Antibody variants against a Microviridae nonstructural protein

A glutamine projected from a short helix near the C-terminus of the target, within reach of both the heavy and the light chain of an antibody Fv. The target was a nonstructural protein from an unclassified member of the Microviridae, or possibly one domain of it.

Target sequence: MHRKRVTMIQKMFSIYDQKSGTFHVPFFKPTHGEAERDFRSAVNDPKSTLNQYPDDFDLYYLGEYDSNVGKFAPLDSPNHCLKAVQCVNPKPLQN

Starting Fv: VH: EVQLVESGGDLVKPGGSLKLSCAASRFTFSKYYMSWVRQTPDKRLEWVATILNKRNKKYYPDSVKGRFTISRDNAKNTLYLQMSSLRSEDTAMYYCARLYEWLPEYWGQGTSVTVSS VL: DVVMTQTPLSLPVSLGDQASISCRSSQSLQYSSGNNYLHWYLQKPGQSPKVLMYKLKPFNSGVSDRFSGSGSGTDFTLKISRVEAEDLGVYFCSQDYDLTITFGAGTKLELK

Backbone model:
Amino acid sequence: MHRKRVTMIQKMFSIYDQKSGTFHVPFFKPTHGEAERDFRSAVNDPKSTLNQYPDDFDLYYLGEYDSNVGKFAPLDSPNHCLKAVQCVNPKPLQN
Amino acid sequence: EVQLVESGGDLVKPGGSLKLSCAASRFTFSKYYMSWVRQTPDKRLEWVATILNKRNKKYYPDSVKGRFTISRDNAKNTLYLQMSSLRSEDTAMYYCARLYEWLPEYWGQGTSVTVSS
Amino acid sequence: DVVMTQTPLSLPVSLGDQASISCRSSQSLQYSSGNNYLHWYLQKPGQSPKVLMYKLKPFNSGVSDRFSGSGSGTDFTLKISRVEAEDLGVYFCSQDYDLTITFGAGTKLELK
Repeated sequence: MHRKRVTMIQKMFSIYDQKSGTFHVPFFKPTHGEAERDFRSAVNDPKSTLNQYPDDFDLYYLGEYDSNVGKFAPLDSPNHCLKAVQCVNPKPLQN
Repeated sequence: EVQLVESGGDLVKPGGSLKLSCAASRFTFSKYYMSWVRQTPDKRLEWVATILNKRNKKYYPDSVKGRFTISRDNAKNTLYLQMSSLRSEDTAMYYCARLYEWLPEYWGQGTSVTVSS
Repeated sequence: DVVMTQTPLSLPVSLGDQASISCRSSQSLQYSSGNNYLHWYLQKPGQSPKVLMYKLKPFNSGVSDRFSGSGSGTDFTLKISRVEAEDLGVYFCSQDYDLTITFGAGTKLELK
């Protein structure tokens, strides 16, 4: 019986909250670009906590998840991706 | 189009104080971070201060920290820079700037500050 | 402080020339995402600086496709493929990697 091979590497991200000193529940995206886009969107949502307190939050890359073997490959330490305070723009990016 | 008009530049003696103003119009001032950036006589650019649009969170380089205070009045659409303990190296054209993210994007025409005996 | 070193300080050109301006930072401006927090301004005579490049890319559609930014980490280059009169002025690089903002000393692009 042949099983179709599915190779799924997901990048694991989290948002660090400087006030609580903790990382949020992690989330997964295929690429850094998608994680950054979603983070920027959340930062610029006027209803979000990230918009209200952008100097408290940072996006980090934590490692990878391989769905073929059910294994996490965490980094030795979280890698910083973006500061929320640098992403606030009341108008969307032009172009 | 965005309009930023700086004022209050003057000739002052070392150790003196001066308050600059920036009148903002043609955008929703309260939604934007604002900065002061100066250009010294040798044409070098130097960031002076940034203020967020909420909680009055403020950022300064070490060169002016403790001597300069950025502030804003969102009801008057006005940005301020209070300068004290002025030194000759503070001589510059002072620009008010509206930020795109953290980047100073729109700059006014500037107001001239000269610190000399 | 992050020190930004621009070379050359003066770049005499003829119209139609290719021009290349270097900017070096005293520390890496690159996050693990690949983003480089390095920007370029152009200040024309009698004007305040205008943003040209944001994180190495044209800031908006008004920036001519003759401009290109490249580099990563600590070494960056702005190239102009064919210099026109409207390009003359002083070019500044800047960084905002850790919320401090610092500028290079400027490169004056001027006619020979």

Antibody residues are labelled heavy or light and numbered sequentially along each chain; residues without a chain label belong to the target. The glutamine was Q86, flanked by V85 and C87. A strand running from N79 to K83 led into its helix, and a loop from V88 to K91 led out. A separate helix supplied H32, E36 and R40.

All structures, and every rise or fall in binding, were computed predictions that no measurement confirmed. Each variant was made from the best design so far, the incumbent, and compared with it.

1. Light Y97W, in CDR-L3, was predicted to be severely damaging. The tyrosine had only grazed K83 and Q86, and with tryptophan the model found no reliable placement for the antibody. Such faint contacts did not explain so large a loss, although the bigger ring may have disturbed the loop. The starting design remained the incumbent.

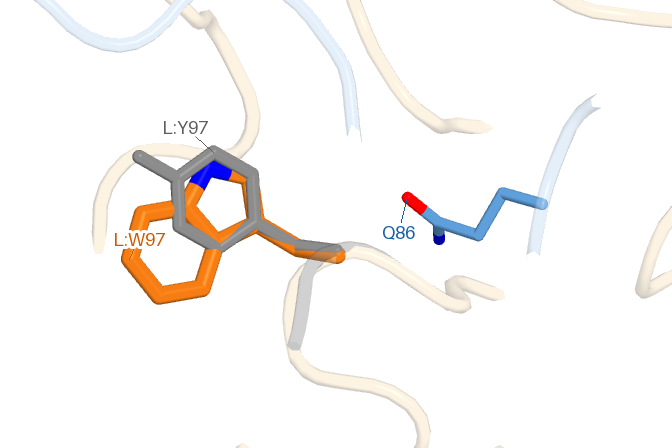
Light Y97W near Q86, overlaid on the earlier design's pose, with the old side chain gray, the new one orange and target residues blue. The close-ups each come from a single predicted structure, whose polar contacts are dashed; the discussion ignores those that don't recur across predictions.

2. Light S32Y, in CDR-L1, made the antibody less likely to bind, by the model. The serine had rested against N79 and hydrogen-bonded to the backbone of H80. A rigid aromatic ring could hardly reproduce that close polar contact and may have fitted poorly beside the strand, but the variant's pose was too uncertain to tell. The edit was dropped.

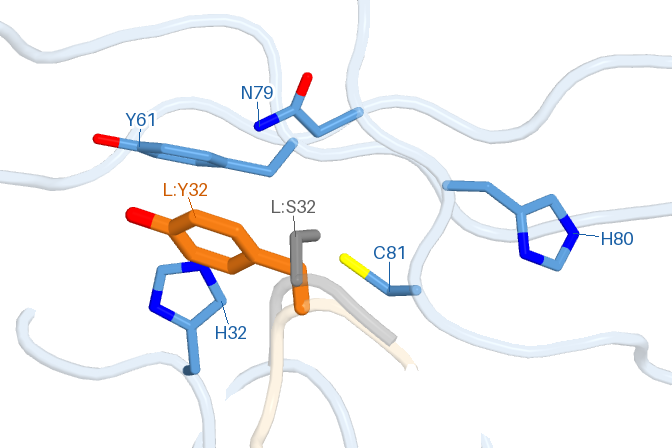
Light S32Y with H32, Y61, N79, H80 and C81.

3. Light L99T was predicted to diminish binding sharply. This CDR-L3 leucine had lain against K83, V85 and Q86, where the strand met the helix, and no dependable complex emerged without it. Threonine, shorter and more polar, probably could not cover the valine or the hydrocarbon stems of its neighbors. The leucine stayed.

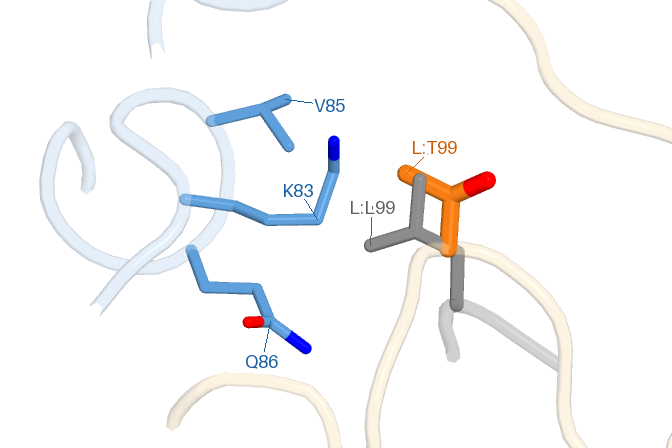
Light L99T with K83, V85 and Q86.

4. With light S33R, the model judged binding far less likely. The CDR-L1 serine had sat at the edge of contact with H32, E36 and C81. Arginine might in principle have paired with E36, yet the variant had no well-defined pose. The position may have offered too little room for a long side chain, whatever its charge, and the incumbent stood.

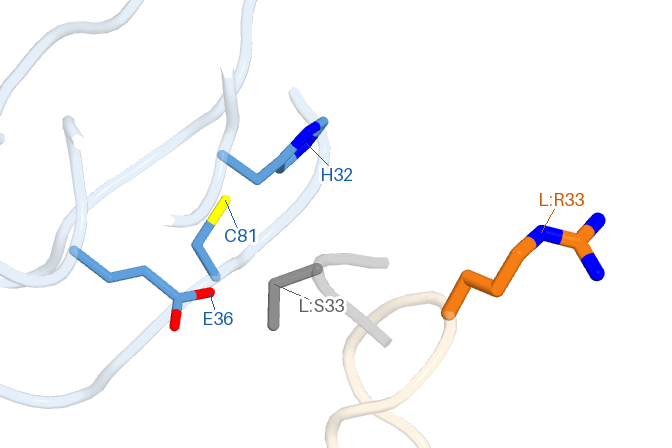
Light S33R near H32, E36 and C81, overlaid on the earlier design's pose.

5. Heavy E101L, light S32Y and light D96T were together predicted to be very damaging. Heavy E101, in CDR-H3, had formed a salt bridge with R40 and leaned on C87, while light D96, in CDR-L3, had hydrogen-bonded to Q86 through its backbone. The new arrangement could not be modelled with confidence. Leucine necessarily forfeited the salt bridge, but light S32Y had already been unfavorable alone, and the blame could not be apportioned. None of the edits was kept.

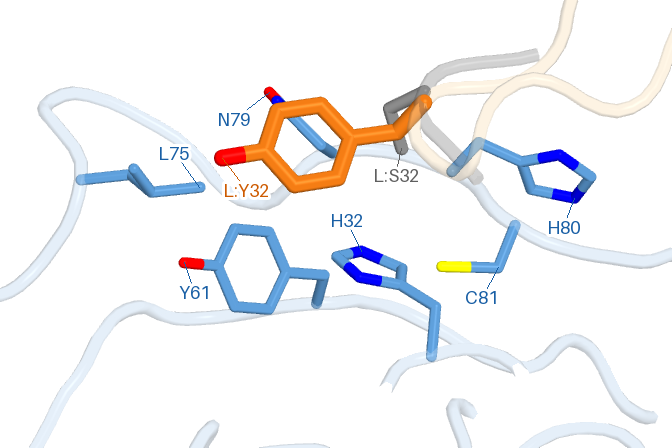
Light S32Y near H32, Y61, N79, H80 and C81, overlaid on the earlier design's pose.

6. The pairing of heavy Y59I with light S61R greatly diminished predicted binding. The CDR-H2 tyrosine had merely brushed D55, and the CDR-L2 serine had made no lasting contact with the target. The variant lacked a trustworthy pose, a result these peripheral contacts left unexplained. Both edits were discarded.

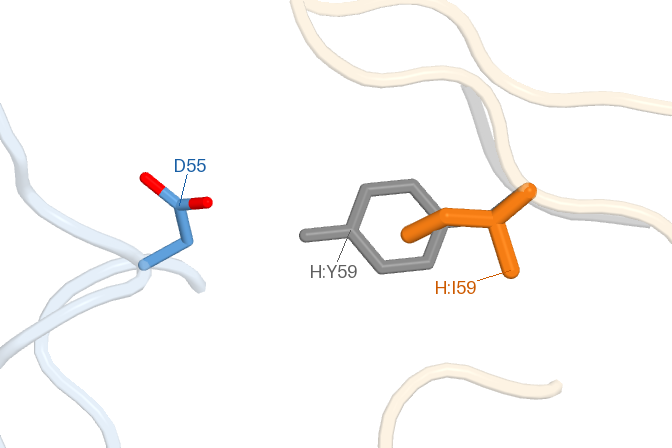
Heavy Y59I near D55, overlaid on the earlier design's pose.

7. Light S32G left the antibody much less likely to bind, according to the model, which could not settle on a complex. Glycine removed the side chain that had met N79 and the H80 backbone, and it generally makes loops more flexible. With neither glycine nor tyrosine serving, the position seemed to need a side chain of suitable shape. The incumbent was unchanged.

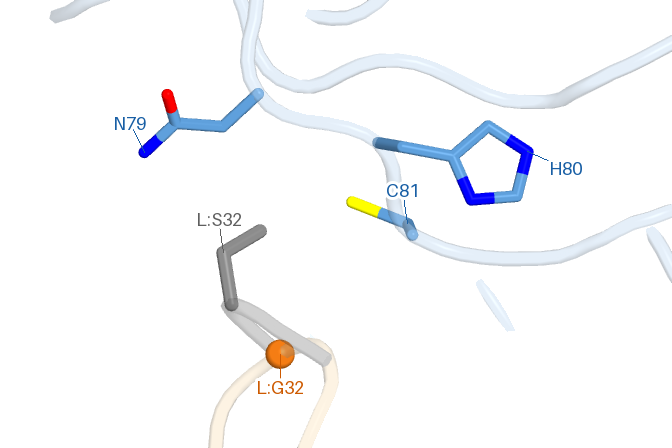
Light S32G near N79, H80 and C81, overlaid on the earlier design's pose.

8. Light Y97Q was predicted to be damaging. Glutamine offered hydrogen-bonding groups near K83 and Q86, but no convincing pose resulted. Since both a larger ring and a flexible polar chain had fared worse than tyrosine, its value may have lain in supporting CDR-L3 more than in its slight contact with the target. The tyrosine was retained.

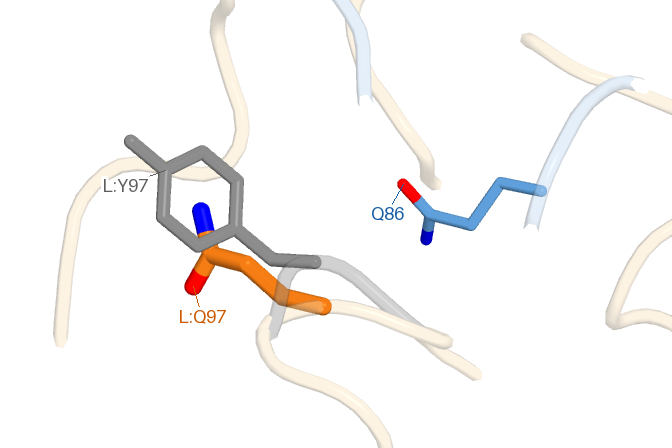
Light Y97Q near Q86, overlaid on the earlier design's pose.

9. Heavy K31E and light Y37I were jointly predicted to boost binding. In CDR-H1, the glutamate lay against P90 just as the lysine had, and its negative charge may have better suited nearby K91. In CDR-L1, isoleucine gave up the tyrosine's marginal contact with L82 and Q86. Elsewhere, heavy Y33 gained a hydrogen bond to the V85 backbone, heavy R55 gained one to the Q52 backbone, and heavy L52 reached D55. Neither edit could be credited alone, and both passed into the new incumbent.

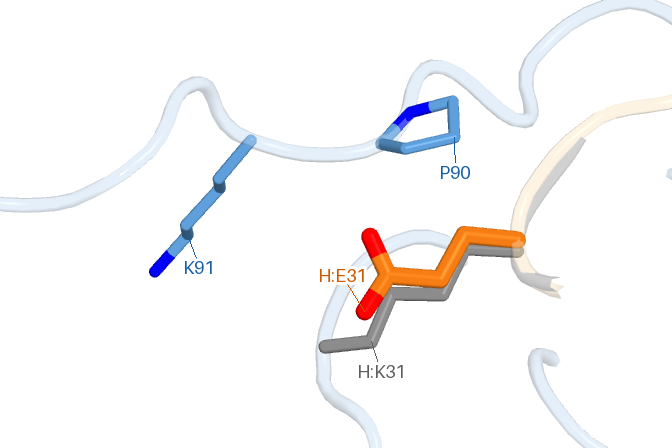
Heavy K31E with P90 and K91.

10. Light Y31R, in CDR-L1, proved advantageous in the prediction. The tyrosine had covered C81 and L82 and hydrogen-bonded to Q86. Arginine gave up that packing but kept a bond to Q86 and added one to H80, while neighboring light S32 regained its bond to the H80 backbone. A long side chain with several hydrogen-bond donors appeared well suited to linking the strand and the helix. This variant became the incumbent.

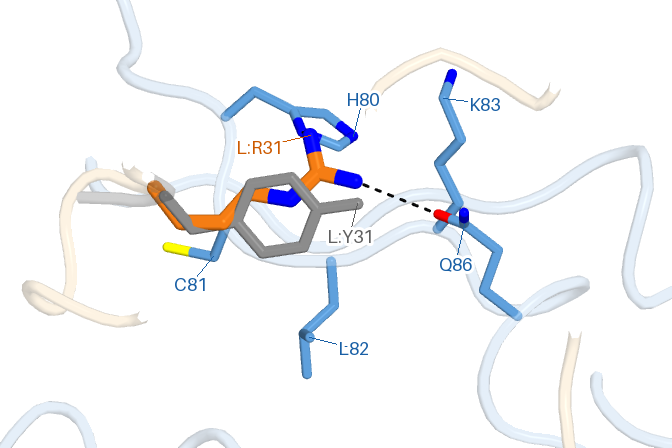
Light Y31R with H80, C81, L82, K83 and Q86.

11. Combining heavy Y32H, heavy R98L and light Y97L made binding far less likely, by the model. The CDR-H1 histidine kept the tyrosine's contact with P90, added K91 and hydrogen-bonded to its backbone. Heavy position 98 made no steady target contact before or after, and light L97 grazed K83 and Q86 as the tyrosine had. Heavy V2, heavy F27 and heavy Y106 gathered around L93, but heavy E31 left P90, heavy L52 left D55, and heavy K54 lost a bond to the N51 backbone. The heavy chain seemed to have shifted toward the target's tail without benefit. Earlier results made light Y97L a suspect, though it was not tested alone, and the whole set was rejected.

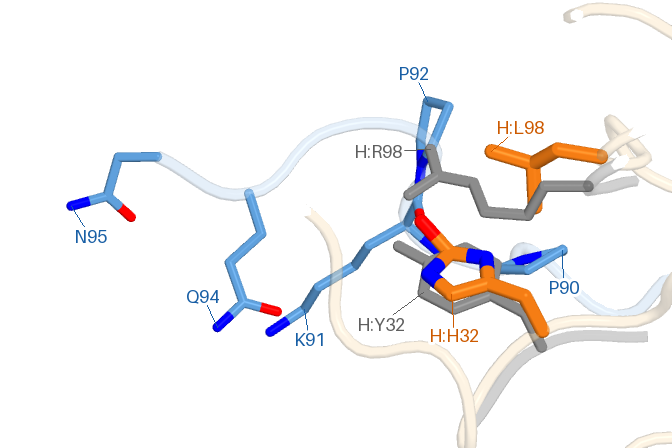
Heavy Y32H and heavy R98L with P90, K91, P92, Q94 and N95.

12. Heavy L52I, in CDR-H2, was predicted to be tolerated, with essentially no change in binding. Leucine had touched both D55 and V85, whereas isoleucine touched only V85. Meanwhile heavy K54 settled against Q52 and P54, and light S32 hydrogen-bonded to H32. Either aliphatic shape apparently sufficed here, and the incumbent kept its leucine.

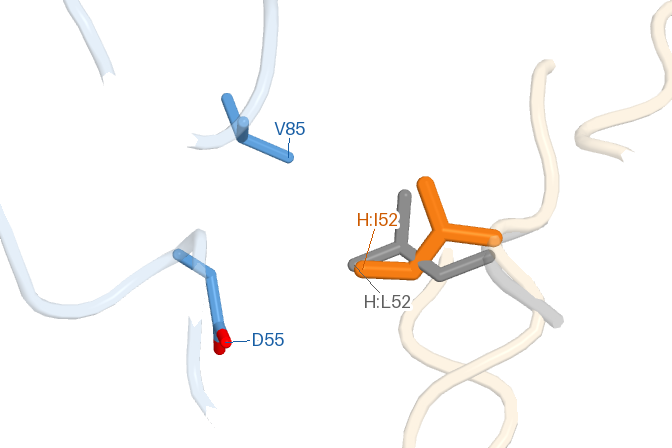
Heavy L52I with D55 and V85.

13. Light S33A raised the modelled likelihood of binding. By this stage the serine had been resting on H32 and hydrogen-bonding to E36; alanine kept only the H32 contact. Around it, light R31 packed against H80, and light S32 gained a bond to H32 and exchanged its side-chain bond to the H80 backbone for one between the two backbones. Set beside the arginine result, this suggested that a compact residue let CDR-L1 seat well and that the hydroxyl was dispensable. The edit was carried forward.

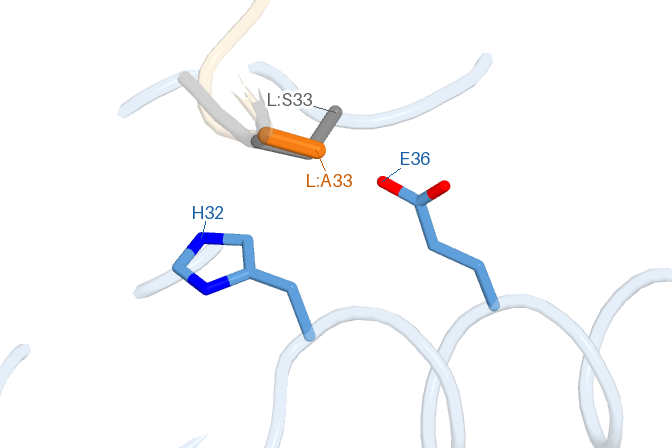
Light S33A with H32 and E36.

14. Heavy Y33F, light S32L and light D96S were collectively predicted to be advantageous. The CDR-H1 phenylalanine still covered V85 and V88, without the tyrosine's bond to the V85 backbone. Light S32 had hydrogen-bonded to H32, N79 and H80 and touched C81; leucine instead nestled against H32 and Y61. Light S96 scarcely reached Q86, to which the aspartate had been hydrogen-bonded.

Heavy E101 moved off Q86, met N89 and formed a backbone-to-backbone bond with V88. Light R31 gained L82 but lost its bond to H80, and heavy R55 lost its bond to the Q52 backbone. Nonpolar packing may have outweighed the surrendered hydrogen bonds, with leucine finding a fit unavailable to rigid tyrosine or to glycine. No edit was isolated, and all three entered the incumbent.

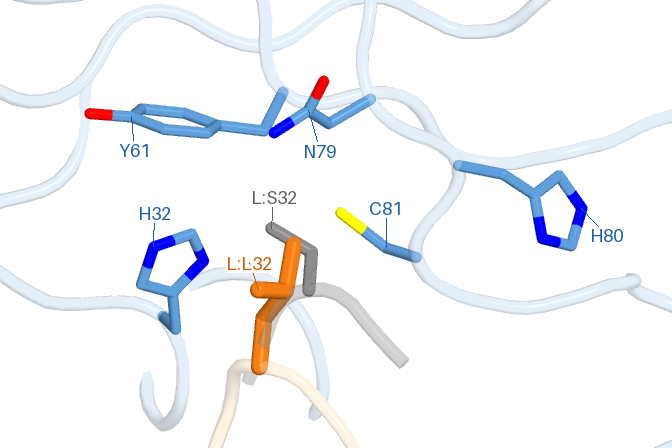
Light S32L with H32, Y61, N79, H80 and C81.

15. Heavy E31Q together with light R31E was predicted to diminish binding greatly. The heavy-chain glutamine held only a faint version of the glutamate's contact with P90. The light-chain arginine had lain on L82 and hydrogen-bonded to Q86 and the C81 backbone; glutamate lost these contacts and placed a negative charge near E36. Light N35 also lost its bond to E36. Repulsion and the missing donors offered a plausible explanation, although the heavy-chain edit may have contributed. Neither was adopted.

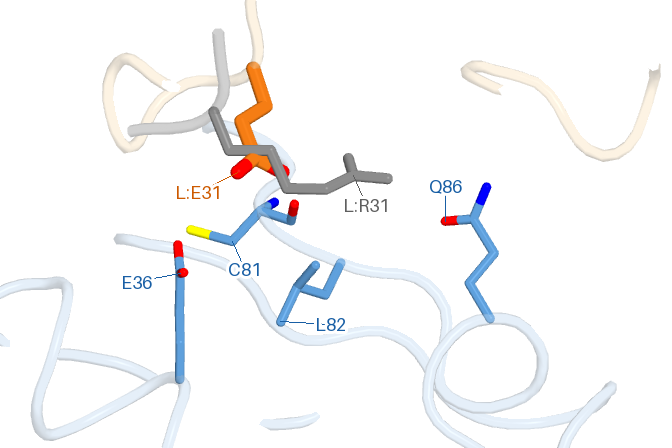
Light R31E with E36, C81, L82 and Q86.

The best design overall was variant 14, which carried heavy K31E and Y33F and light Y31R, S32L, S33A, Y37I and D96S. By the model, it was far more likely to bind than the starting Fv, and its interface was predicted with confidence.

Final Fv: VH: EVQLVESGGDLVKPGGSLKLSCAASRFTFSEYFMSWVRQTPDKRLEWVATILNKRNKKYYPDSVKGRFTISRDNAKNTLYLQMSSLRSEDTAMYYCARLYEWLPEYWGQGTSVTVSS VL: DVVMTQTPLSLPVSLGDQASISCRSSQSLQRLAGNNILHWYLQKPGQSPKVLMYKLKPFNSGVSDRFSGSGSGTDFTLKISRVEAEDLGVYFCSQSYDLTITFGAGTKLELK

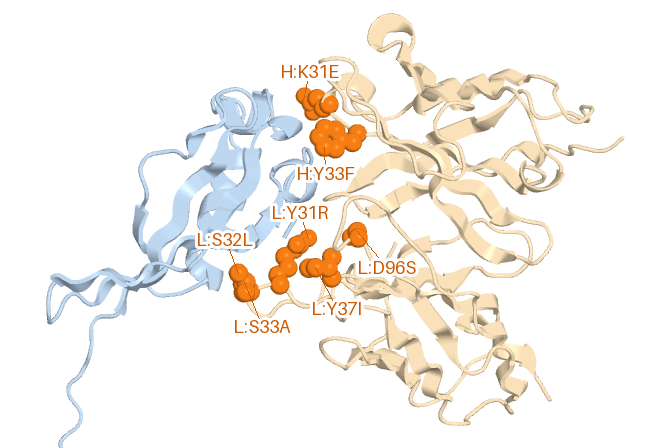
The whole final complex, with the target pale blue, the antibody pale orange and side chains that differ from the start shown as orange spheres.

The predictions favored a nonpolar cover over the short helix and its flanks: aromatic rings at heavy 33 and heavy 102 against V85, Q86 and V88, and leucine at light 99 against K83 and Q86. In CDR-L1 they favored a long hydrogen-bond donor at light 31 for Q86 and the C81 backbone, and a small residue at light 33 beside H32. Leucine at light 32, facing H32 and Y61, was favored as part of a combination.

Polar partners surrounded this center in the best model. Heavy E101 paired with R40, heavy E105 with K91, and heavy R55 with D55 and D56, while heavy Y100 hydrogen-bonded to N89 and light N35 to E36. None of these was tested alone.

The predictions argued against tyrosine or glycine at light 32, arginine at light 33, threonine at light 99, and replacing light Y97 despite its modest contacts. Less directly, they also disfavored an acidic residue at light 31, close to the target's E36.